The target is a lactococcin 972 family bacteriocin from Agathobacter rectalis, or possibly one domain of it.

Target sequence: MMGLKGKLGTALLSASMLGMLIGTPVQAASSVSGKINSSTCSGSVSYAYAPGGACNGIQAKTIFGNGGTLKVKATVYYKVNGKSYTNQASDSSRGGGVSAIARNKDFGNVYGGTGWHYIKSGAYTWENNTKIGTTW

Starting nanobody, numbered sequentially along the chain: EVQLVESGGGLVQPGGSLRLSCVGSGRTSSIDGWGWYRQAPGQEPEFLARISRSGITQYADSVKGRFTISRDLAKSTVYLQMDYLKPEDTAVYYCNAFIDGSVKDAWGQGTQVTVSS

This is the structural model for those sequences.
Amino acid sequence: MMGLKGKLGTALLSASMLGMLIGTPVQAASSVSGKINSSTCSGSVSYAYAPGGACNGIQAKTIFGNGGTLKVKATVYYKVNGKSYTNQASDSSRGGGVSAIARNKDFGNVYGGTGWHYIKSGAYTWENNTKIGTTW
Amino acid sequence: EVQLVESGGGLVQPGGSLRLSCVGSGRTSSIDGWGWYRQAPGQEPEFLARISRSGITQYADSVKGRFTISRDLAKSTVYLQMDYLKPEDTAVYYCNAFIDGSVKDAWGQGTQVTVSS
């Protein structure tokens, strides 16, 4: 669970033939995209907000319009009284998209988050990570 | 899933008090916290107060000292005690609940509070 426990220092491609080439120093971004059989897929991570503007979590999304098995895991990094904590949420879908929101507890101050994104469509797989803010 | 129902609104004179209630039903054990908001016609919703499951509270500056949020976990109920009410407090008051693992908060239907002589 590399992108869920710490700093995201690389973009990861896995489970496809291109995933066998992972080892490049590609930094994770707040969104990533790719192709499965010439169709675009993507993952993203963003701050979630309550009405009135307070950040109340980290949302991650996995999108592939042609569908398949889509999975997502969001991790939120937050502080309560100066101490750092994390929380996670995940979901899966057979449709064209899936999202999850990891919530900061006790109204802690969110300082970052990550997304893990997975798509299996037929014989193809796509897996990647996203990052926003500070994840350490 | 979680349903929320507000009650306790009404007409009150300036300087008066009201206590709003928000009763939750359904999967209330998944609630991590509750909030109160208000919205006057033509305005954006205004945050008022929130309370976590562990009891930590936060208040908007505009109501600090006059409004008190509390909750009763056994009754799945959150309250907003509103004291020293002013005409400017006139609005529809909404509660919401933060649901662990959900992309959506639960929201009540709202209850009208009118402060007028």

Every structure and every verdict on binding here comes from computation rather than experiment.

## Variant 1: R50S

R50S, in the nanobody's CDR2, is expected to hurt. Arg50 packs against the target's Phe107, whereas with serine the complex cannot be modelled with confidence. Serine is probably too short to cover the ring, and the starting design remains the template.

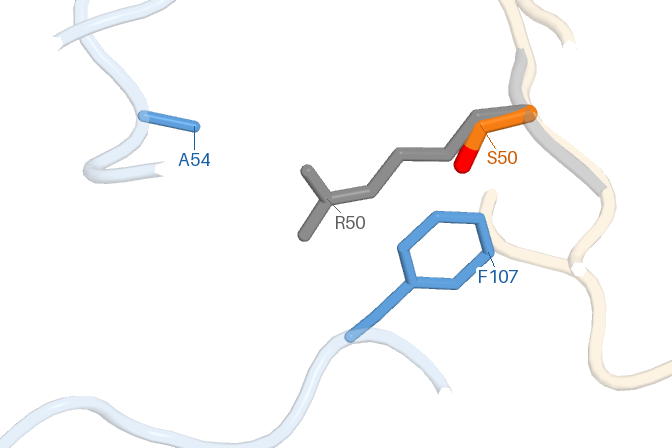
R50S, laid onto the template's pose near target Ala54 and Phe107, with the old side chain gray, the new one orange and target residues blue. Dashes in these pictures mark polar contacts in a single prediction; some don't hold up in repeat predictions, and the text doesn't count them.

## Variant 2: S54D

S54D comes out behind in the prediction. Ser54 of CDR2 hydrogen-bonds to the target's Asp106, and the variant has no reliable pose. Aspartate removes the hydroxyl donor and may also repel the target's carboxylate.

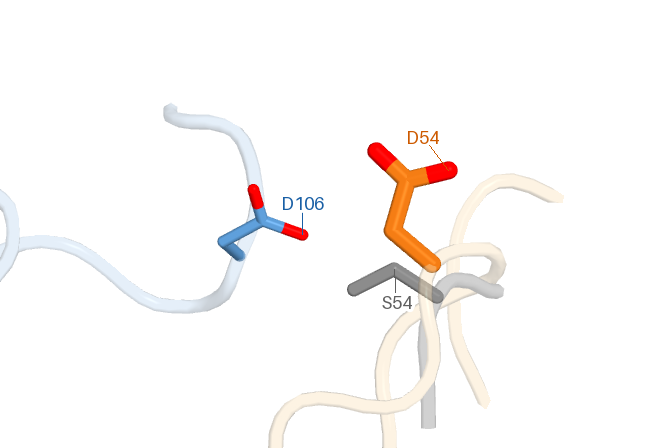
S54D beside target Asp106.

## Variant 3: S102T

With S102T, in CDR3, the prediction is essentially unchanged. Ser102 uses its backbone to hydrogen-bond to the target's Arg103, while threonine only grazes that residue and target Ile101. The lost bond carries no evident cost here, and the template keeps serine.

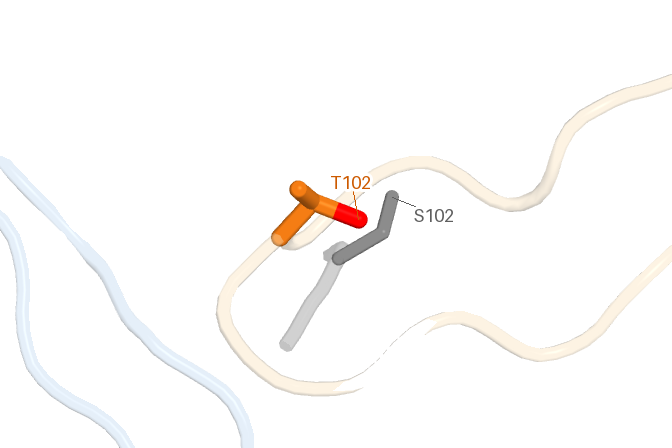
S102T, with no target residue close enough to be drawn.

## Variant 4: K104Q

K104Q comes out level in the prediction. Lysine and glutamine at this CDR3 position both merely brush the target's Arg103, so the charge seems to matter little. The substitution is not retained.

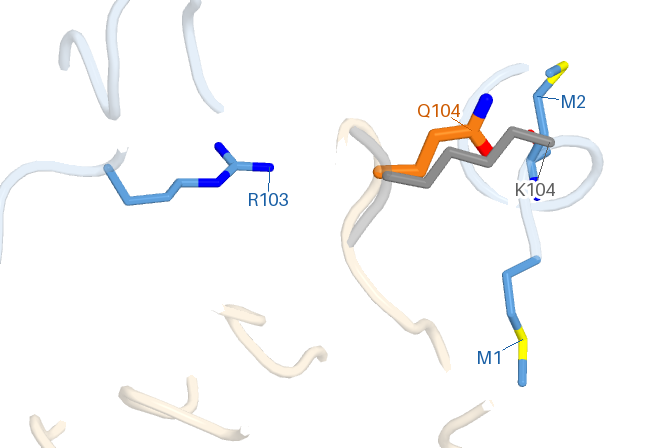
K104Q, with the old binder laid onto the new pose, near target Met1, Met2 and Arg103.

## Variant 5: S52M

The CDR2 substitution S52M is expected to hurt. Ser52 both hydrogen-bonds to the target's Asp106 and rests against its Phe107. Methionine yields no dependable complex, perhaps because a longer side chain without a hydroxyl cannot fit the same space or make the same bond.

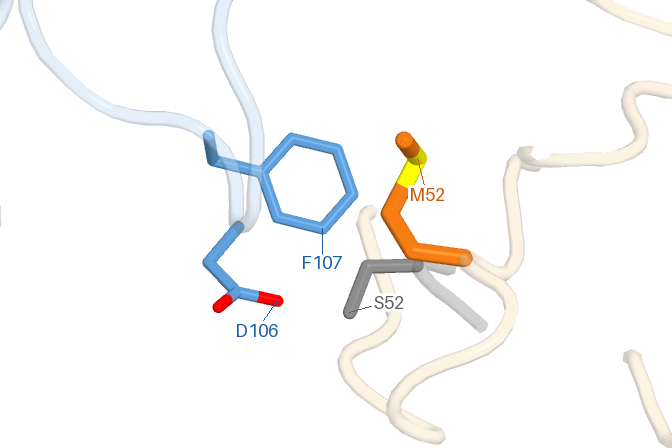
S52M beside target Asp106 and Phe107.

## Variant 6: R50Y

R50Y falls behind the template in the prediction. In principle tyrosine could stack on the target's Phe107, where Arg50 packs, but its binding mode is left uncertain. Together with the serine result, this suggests that the position needs reach, flexibility or positive charge, and that bulk alone is insufficient.

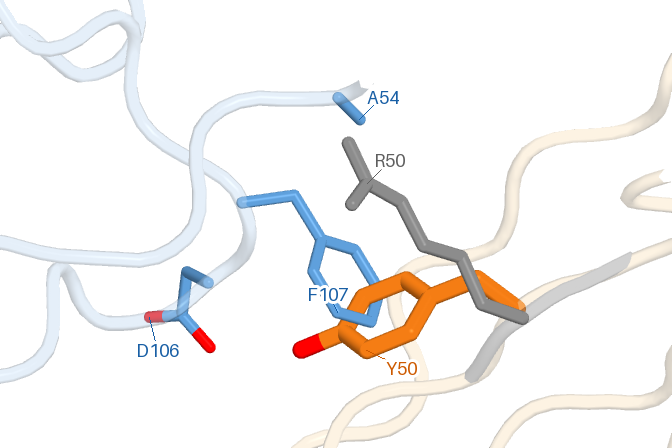
R50Y, laid onto the template's pose, near target Ala54, Asp106 and Phe107.

## Variant 7: F98H

In CDR3, F98H is expected to hurt. Phe98 lies against the target's Phe107, and no trustworthy pose emerges with histidine. A smaller, more polar ring probably offers too little hydrophobic surface.

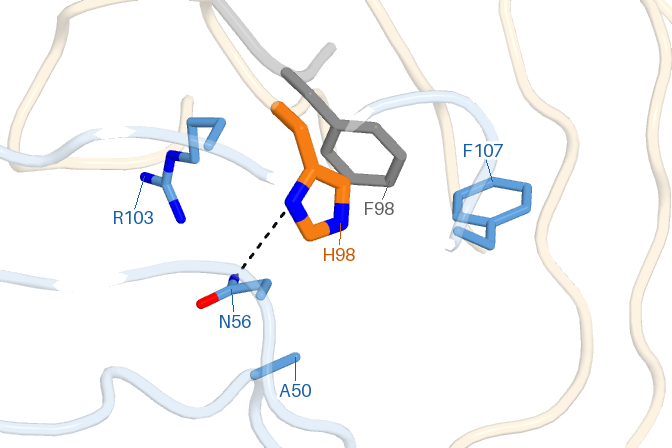
F98H among target Ala50, Asn56, Arg103 and Phe107.

## Variant 8: R50K

R50K is expected neither to help nor to hurt. Lysine preserves the packing on the target's Phe107, although the binder's Val103 loses its contact with target Ala100. Unlike serine and tyrosine, lysine shares arginine's long, flexible, positively charged side chain, which can lie favorably against an aromatic ring. The template retains arginine.

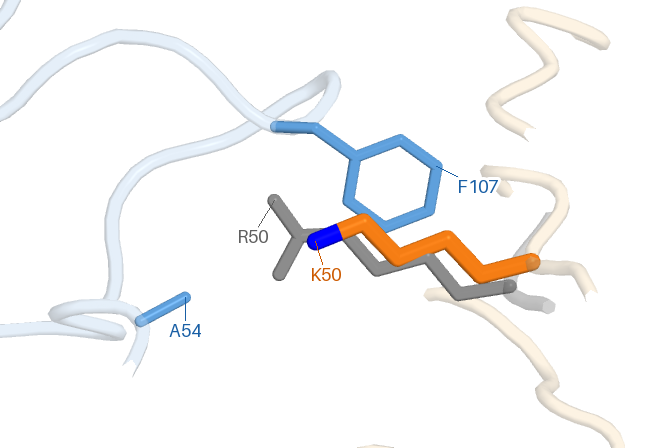
R50K near target Ala54 and Phe107.

## Variant 9: Q58N

The prediction hardly moves with Q58N. Gln58 of CDR2 packs on the target's Phe107, which asparagine, a methylene shorter, scarcely reaches. This contact therefore appears secondary, and glutamine stays.

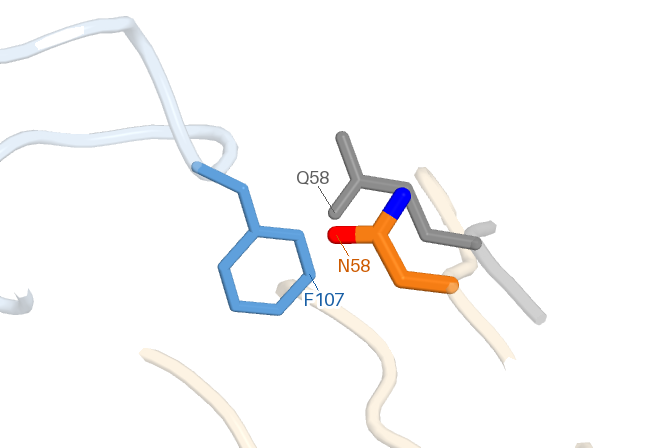
Q58N beside target Phe107.

## Variant 10: I51P

I51P comes out behind in the prediction. Ile51 makes only glancing contact with the target's Phe107, so its contacts do not explain why the variant cannot be placed confidently. Proline may distort the stretch of CDR2 that presents the binder's Arg50 and Ser52.

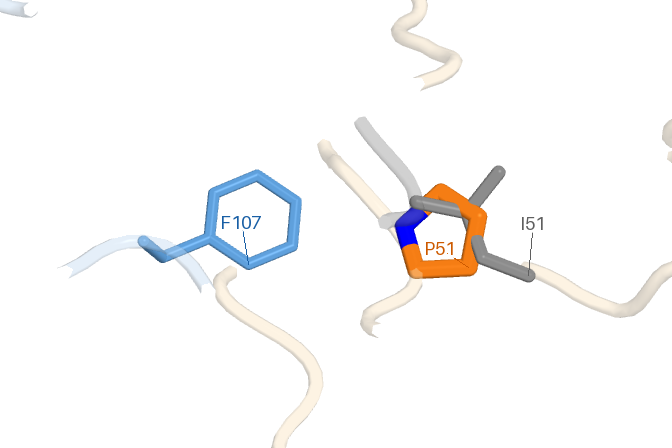
I51P near target Phe107.

## Variant 11: S54P

Substituting proline for serine, S54P, is expected to hurt. In place of the complex in which Ser54 bonds to the target's Asp106, only an uncertain pose remains. Proline constrains the loop and, like aspartate, lacks a hydroxyl, so the missing donor is a plausible common cause.

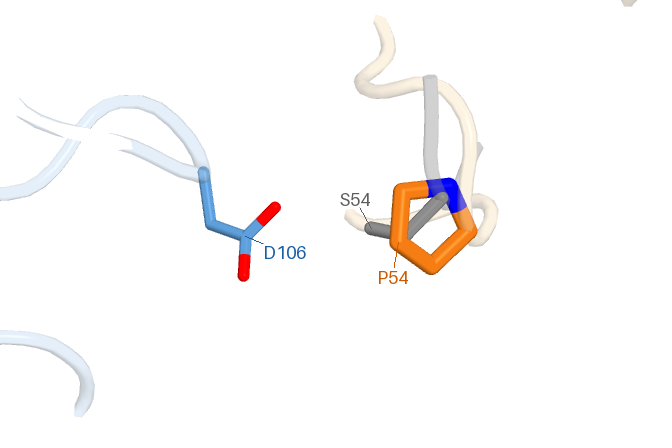
S54P beside target Asp106.

## Variant 12: D32E

D32E, in CDR1, comes out ahead in the prediction and becomes the template. Asp32 packs on the target's Lys105 and forms a salt bridge with it, but glutamate keeps only the packing in this model. The larger change is in CDR3, where the binder's Asp100 gives up its own salt bridge to Lys105. It now hydrogen-bonds to target Asn87 and to the backbone of target Arg103, and packs against that arginine. The benefit may thus be indirect, with the longer side chain letting CDR3 settle differently.

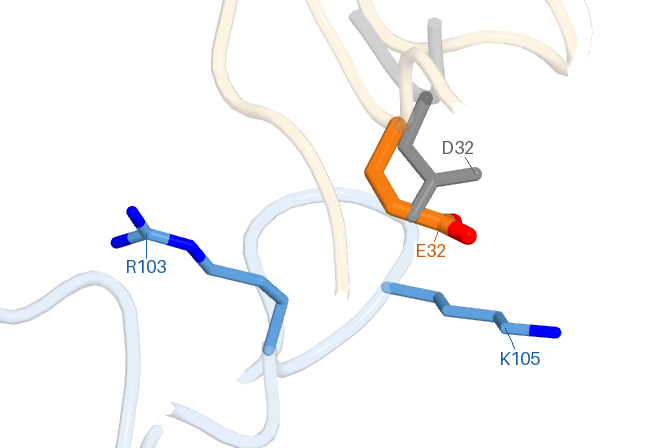
D32E near target Arg103 and Lys105.

## Variant 13: D100N

D100N is expected to help substantially, and it joins D32E in the template. Asparagine keeps the aspartate's hydrogen bonds to the target's Asn87 and Arg103 backbone, along with the packing on Arg103, and adds a bond to the backbone of target Gln88. The binder's Phe98 also comes to pack on Arg103. An amide can donate hydrogen bonds as well as accept them, which probably suits a site lined with backbone groups. It also avoids burying a charge that no longer has a salt-bridge partner.

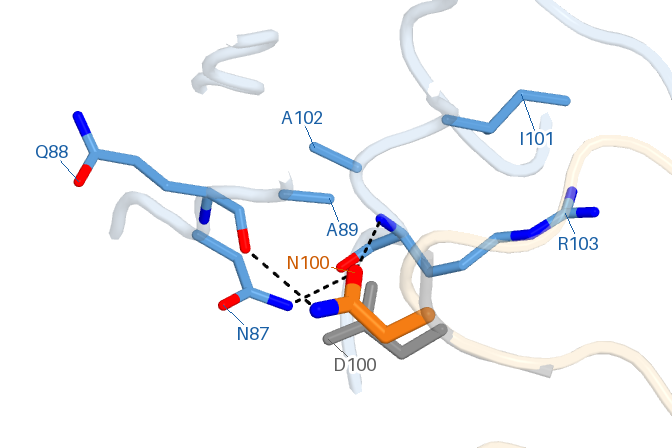
D100N among target Asn87, Gln88, Ala89, Ile101, Ala102 and Arg103.

## Variant 14: S52N

S52N comes out far behind in the prediction. Serine's bond to the target's Asp106 and its packing on Phe107 give way to a complex with no credible pose. Asparagine can donate a hydrogen bond, yet it is disfavored as methionine was, so small size or the exact placement of the hydroxyl seems to matter.

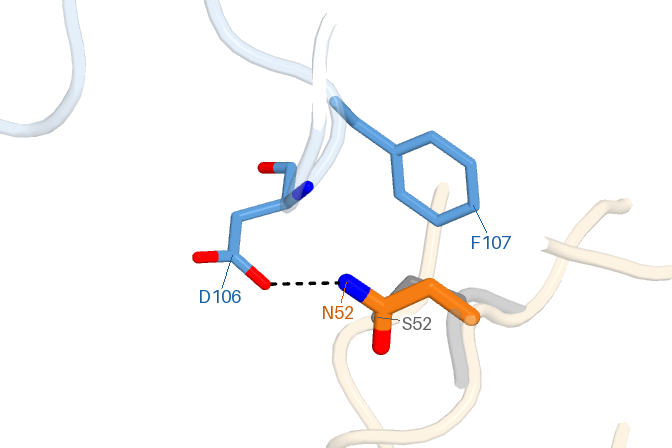
S52N beside target Asp106 and Phe107.

## Variant 15: N100P

N100P is expected to hurt severely. Proline has no amide side chain to reproduce the bonds from Asn100 to the target's Asn87, Gln88 and Arg103, and the variant's placement is unreliable. Its ring may also force CDR3 out of shape.

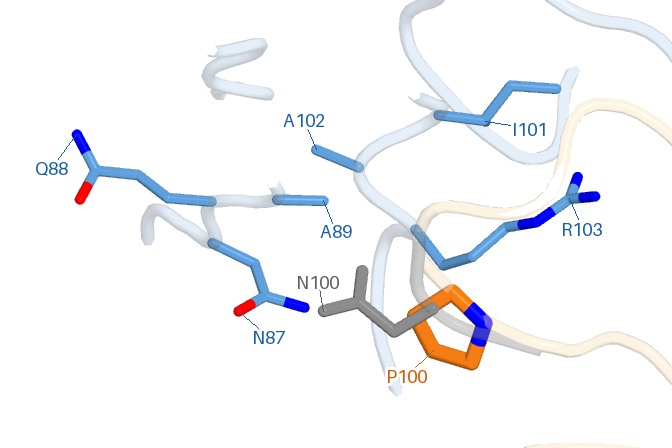
N100P, laid onto the template's pose, with target Asn87, Gln88 and Arg103 among the surrounding residues.

## Variant 16: F98W

F98W is expected to help and is carried into the template. At this stage Phe98 packs on the target's Arg103, whereas tryptophan spans both Arg103 and Phe107. The binder loses the packing of Glu32 on target Lys105 and a backbone hydrogen bond from Ile99 to target Arg103, but the broader ring apparently outweighs these losses. Read alongside the histidine result, this points to a preference for a large aromatic surface.

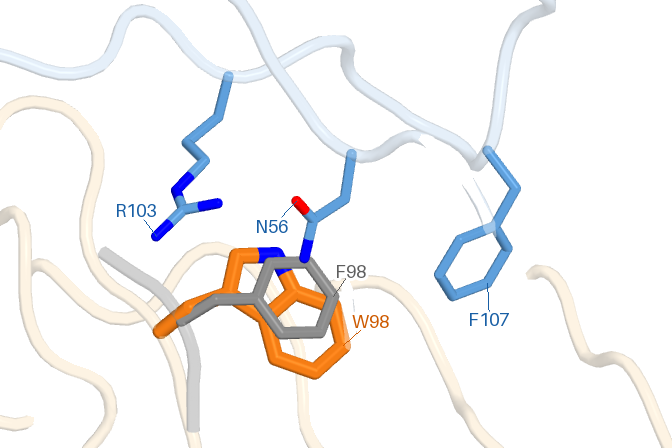
F98W near target Asn56, Arg103 and Phe107.

## Variant 17: S102T

Applied to the current template, S102T comes out behind in the prediction. Threonine retains the backbone hydrogen bond that serine makes to the target's Arg103, so the contacts offer no explanation. The same substitution was neutral in the starting design, which suggests that its effect depends on the surrounding residues.

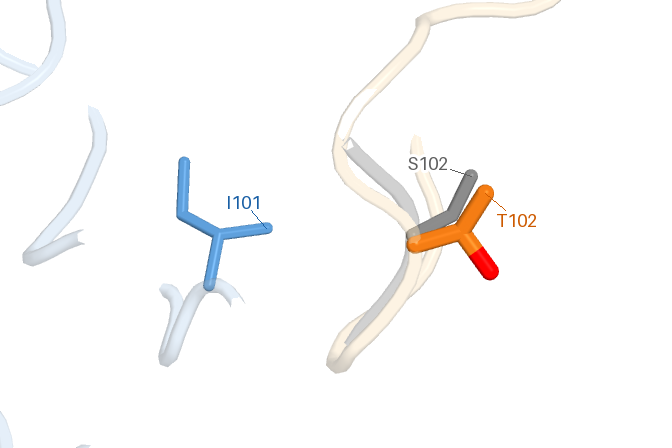
S102T near target Ile101.

## Variant 18: N100R

The prediction puts N100R far behind the template. Asn100 fits among the target's Asn87, Gln88 and Arg103, but arginine gives no convincing pose. It is probably too long for this close network of hydrogen bonds, and it would bring a positive charge next to the target's own arginine.

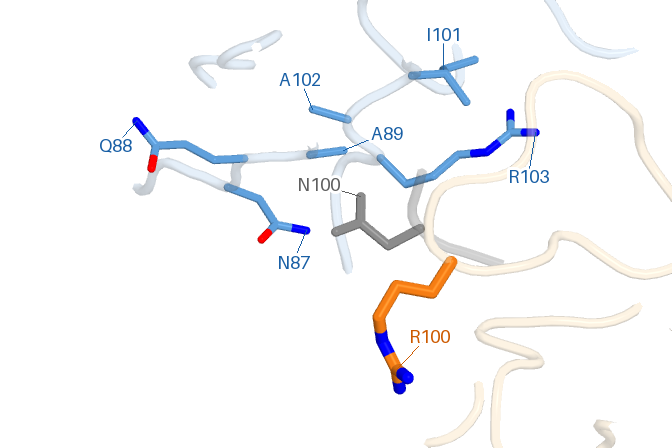
N100R among target Asn87, Gln88, Ala89, Ile101, Ala102 and Arg103.

## The resulting design and the target's preferences

The best design is variant 16, which carries D32E/D100N/F98W. It comes out far ahead of the starting nanobody in the prediction, and its interface is modelled with confidence.

Final sequence: EVQLVESGGGLVQPGGSLRLSCVGSGRTSSIEGWGWYRQAPGQEPEFLARISRSGITQYADSVKGRFTISRDLAKSTVYLQMDYLKPEDTAVYYCNAWINGSVKDAWGQGTQVTVSS

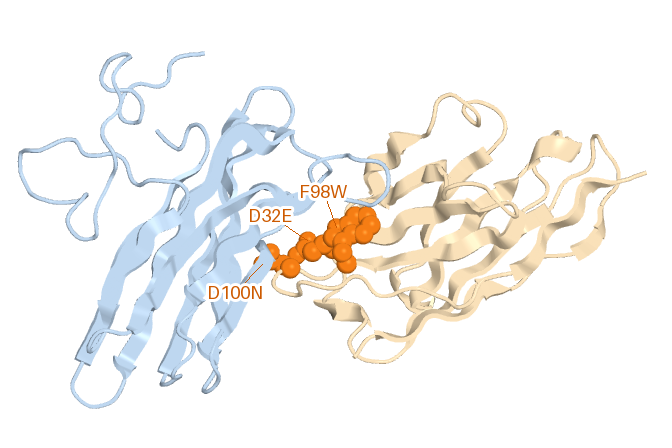
The whole final complex, with the target pale blue, the binder pale orange and the side chains that differ from the start as orange spheres.

The predictions favor a binder that surrounds the target's Phe107 and engages its Arg103. In CDR3, they prefer a broad aromatic at position 98, with tryptophan touching both residues. At position 100 they prefer a compact neutral amide that bonds to target Asn87 and to the backbone of target Gln88 and Arg103. In CDR2, they favor arginine or lysine at position 50 against Phe107, and serines at 52 and 54 as donors to target Asp106. Glutamate is preferred to aspartate at CDR1 position 32, and in the final model it forms a salt bridge with target Lys105.

Other contacts support the modelled interface, although no substitution tests them. The binder's Tyr37 and Trp107 pack on target Pro51, and its Ile56 on target Asp106 and Phe107. Its Gly101 pairs backbones with target Ile101, its Val103 lies along target Ser99 to Ile101, and its Asp105 forms a salt bridge with target Arg103.

Binder positions 58 and 104 tolerate the conservative substitutions tried, without predicted gain. The predictions argue against proline at 51, 54 or 100, larger residues at 52, and an acid at 54 facing target Asp106. They also disfavor serine or tyrosine at 50, histidine at 98, arginine at 100 and, in the final design, threonine at 102.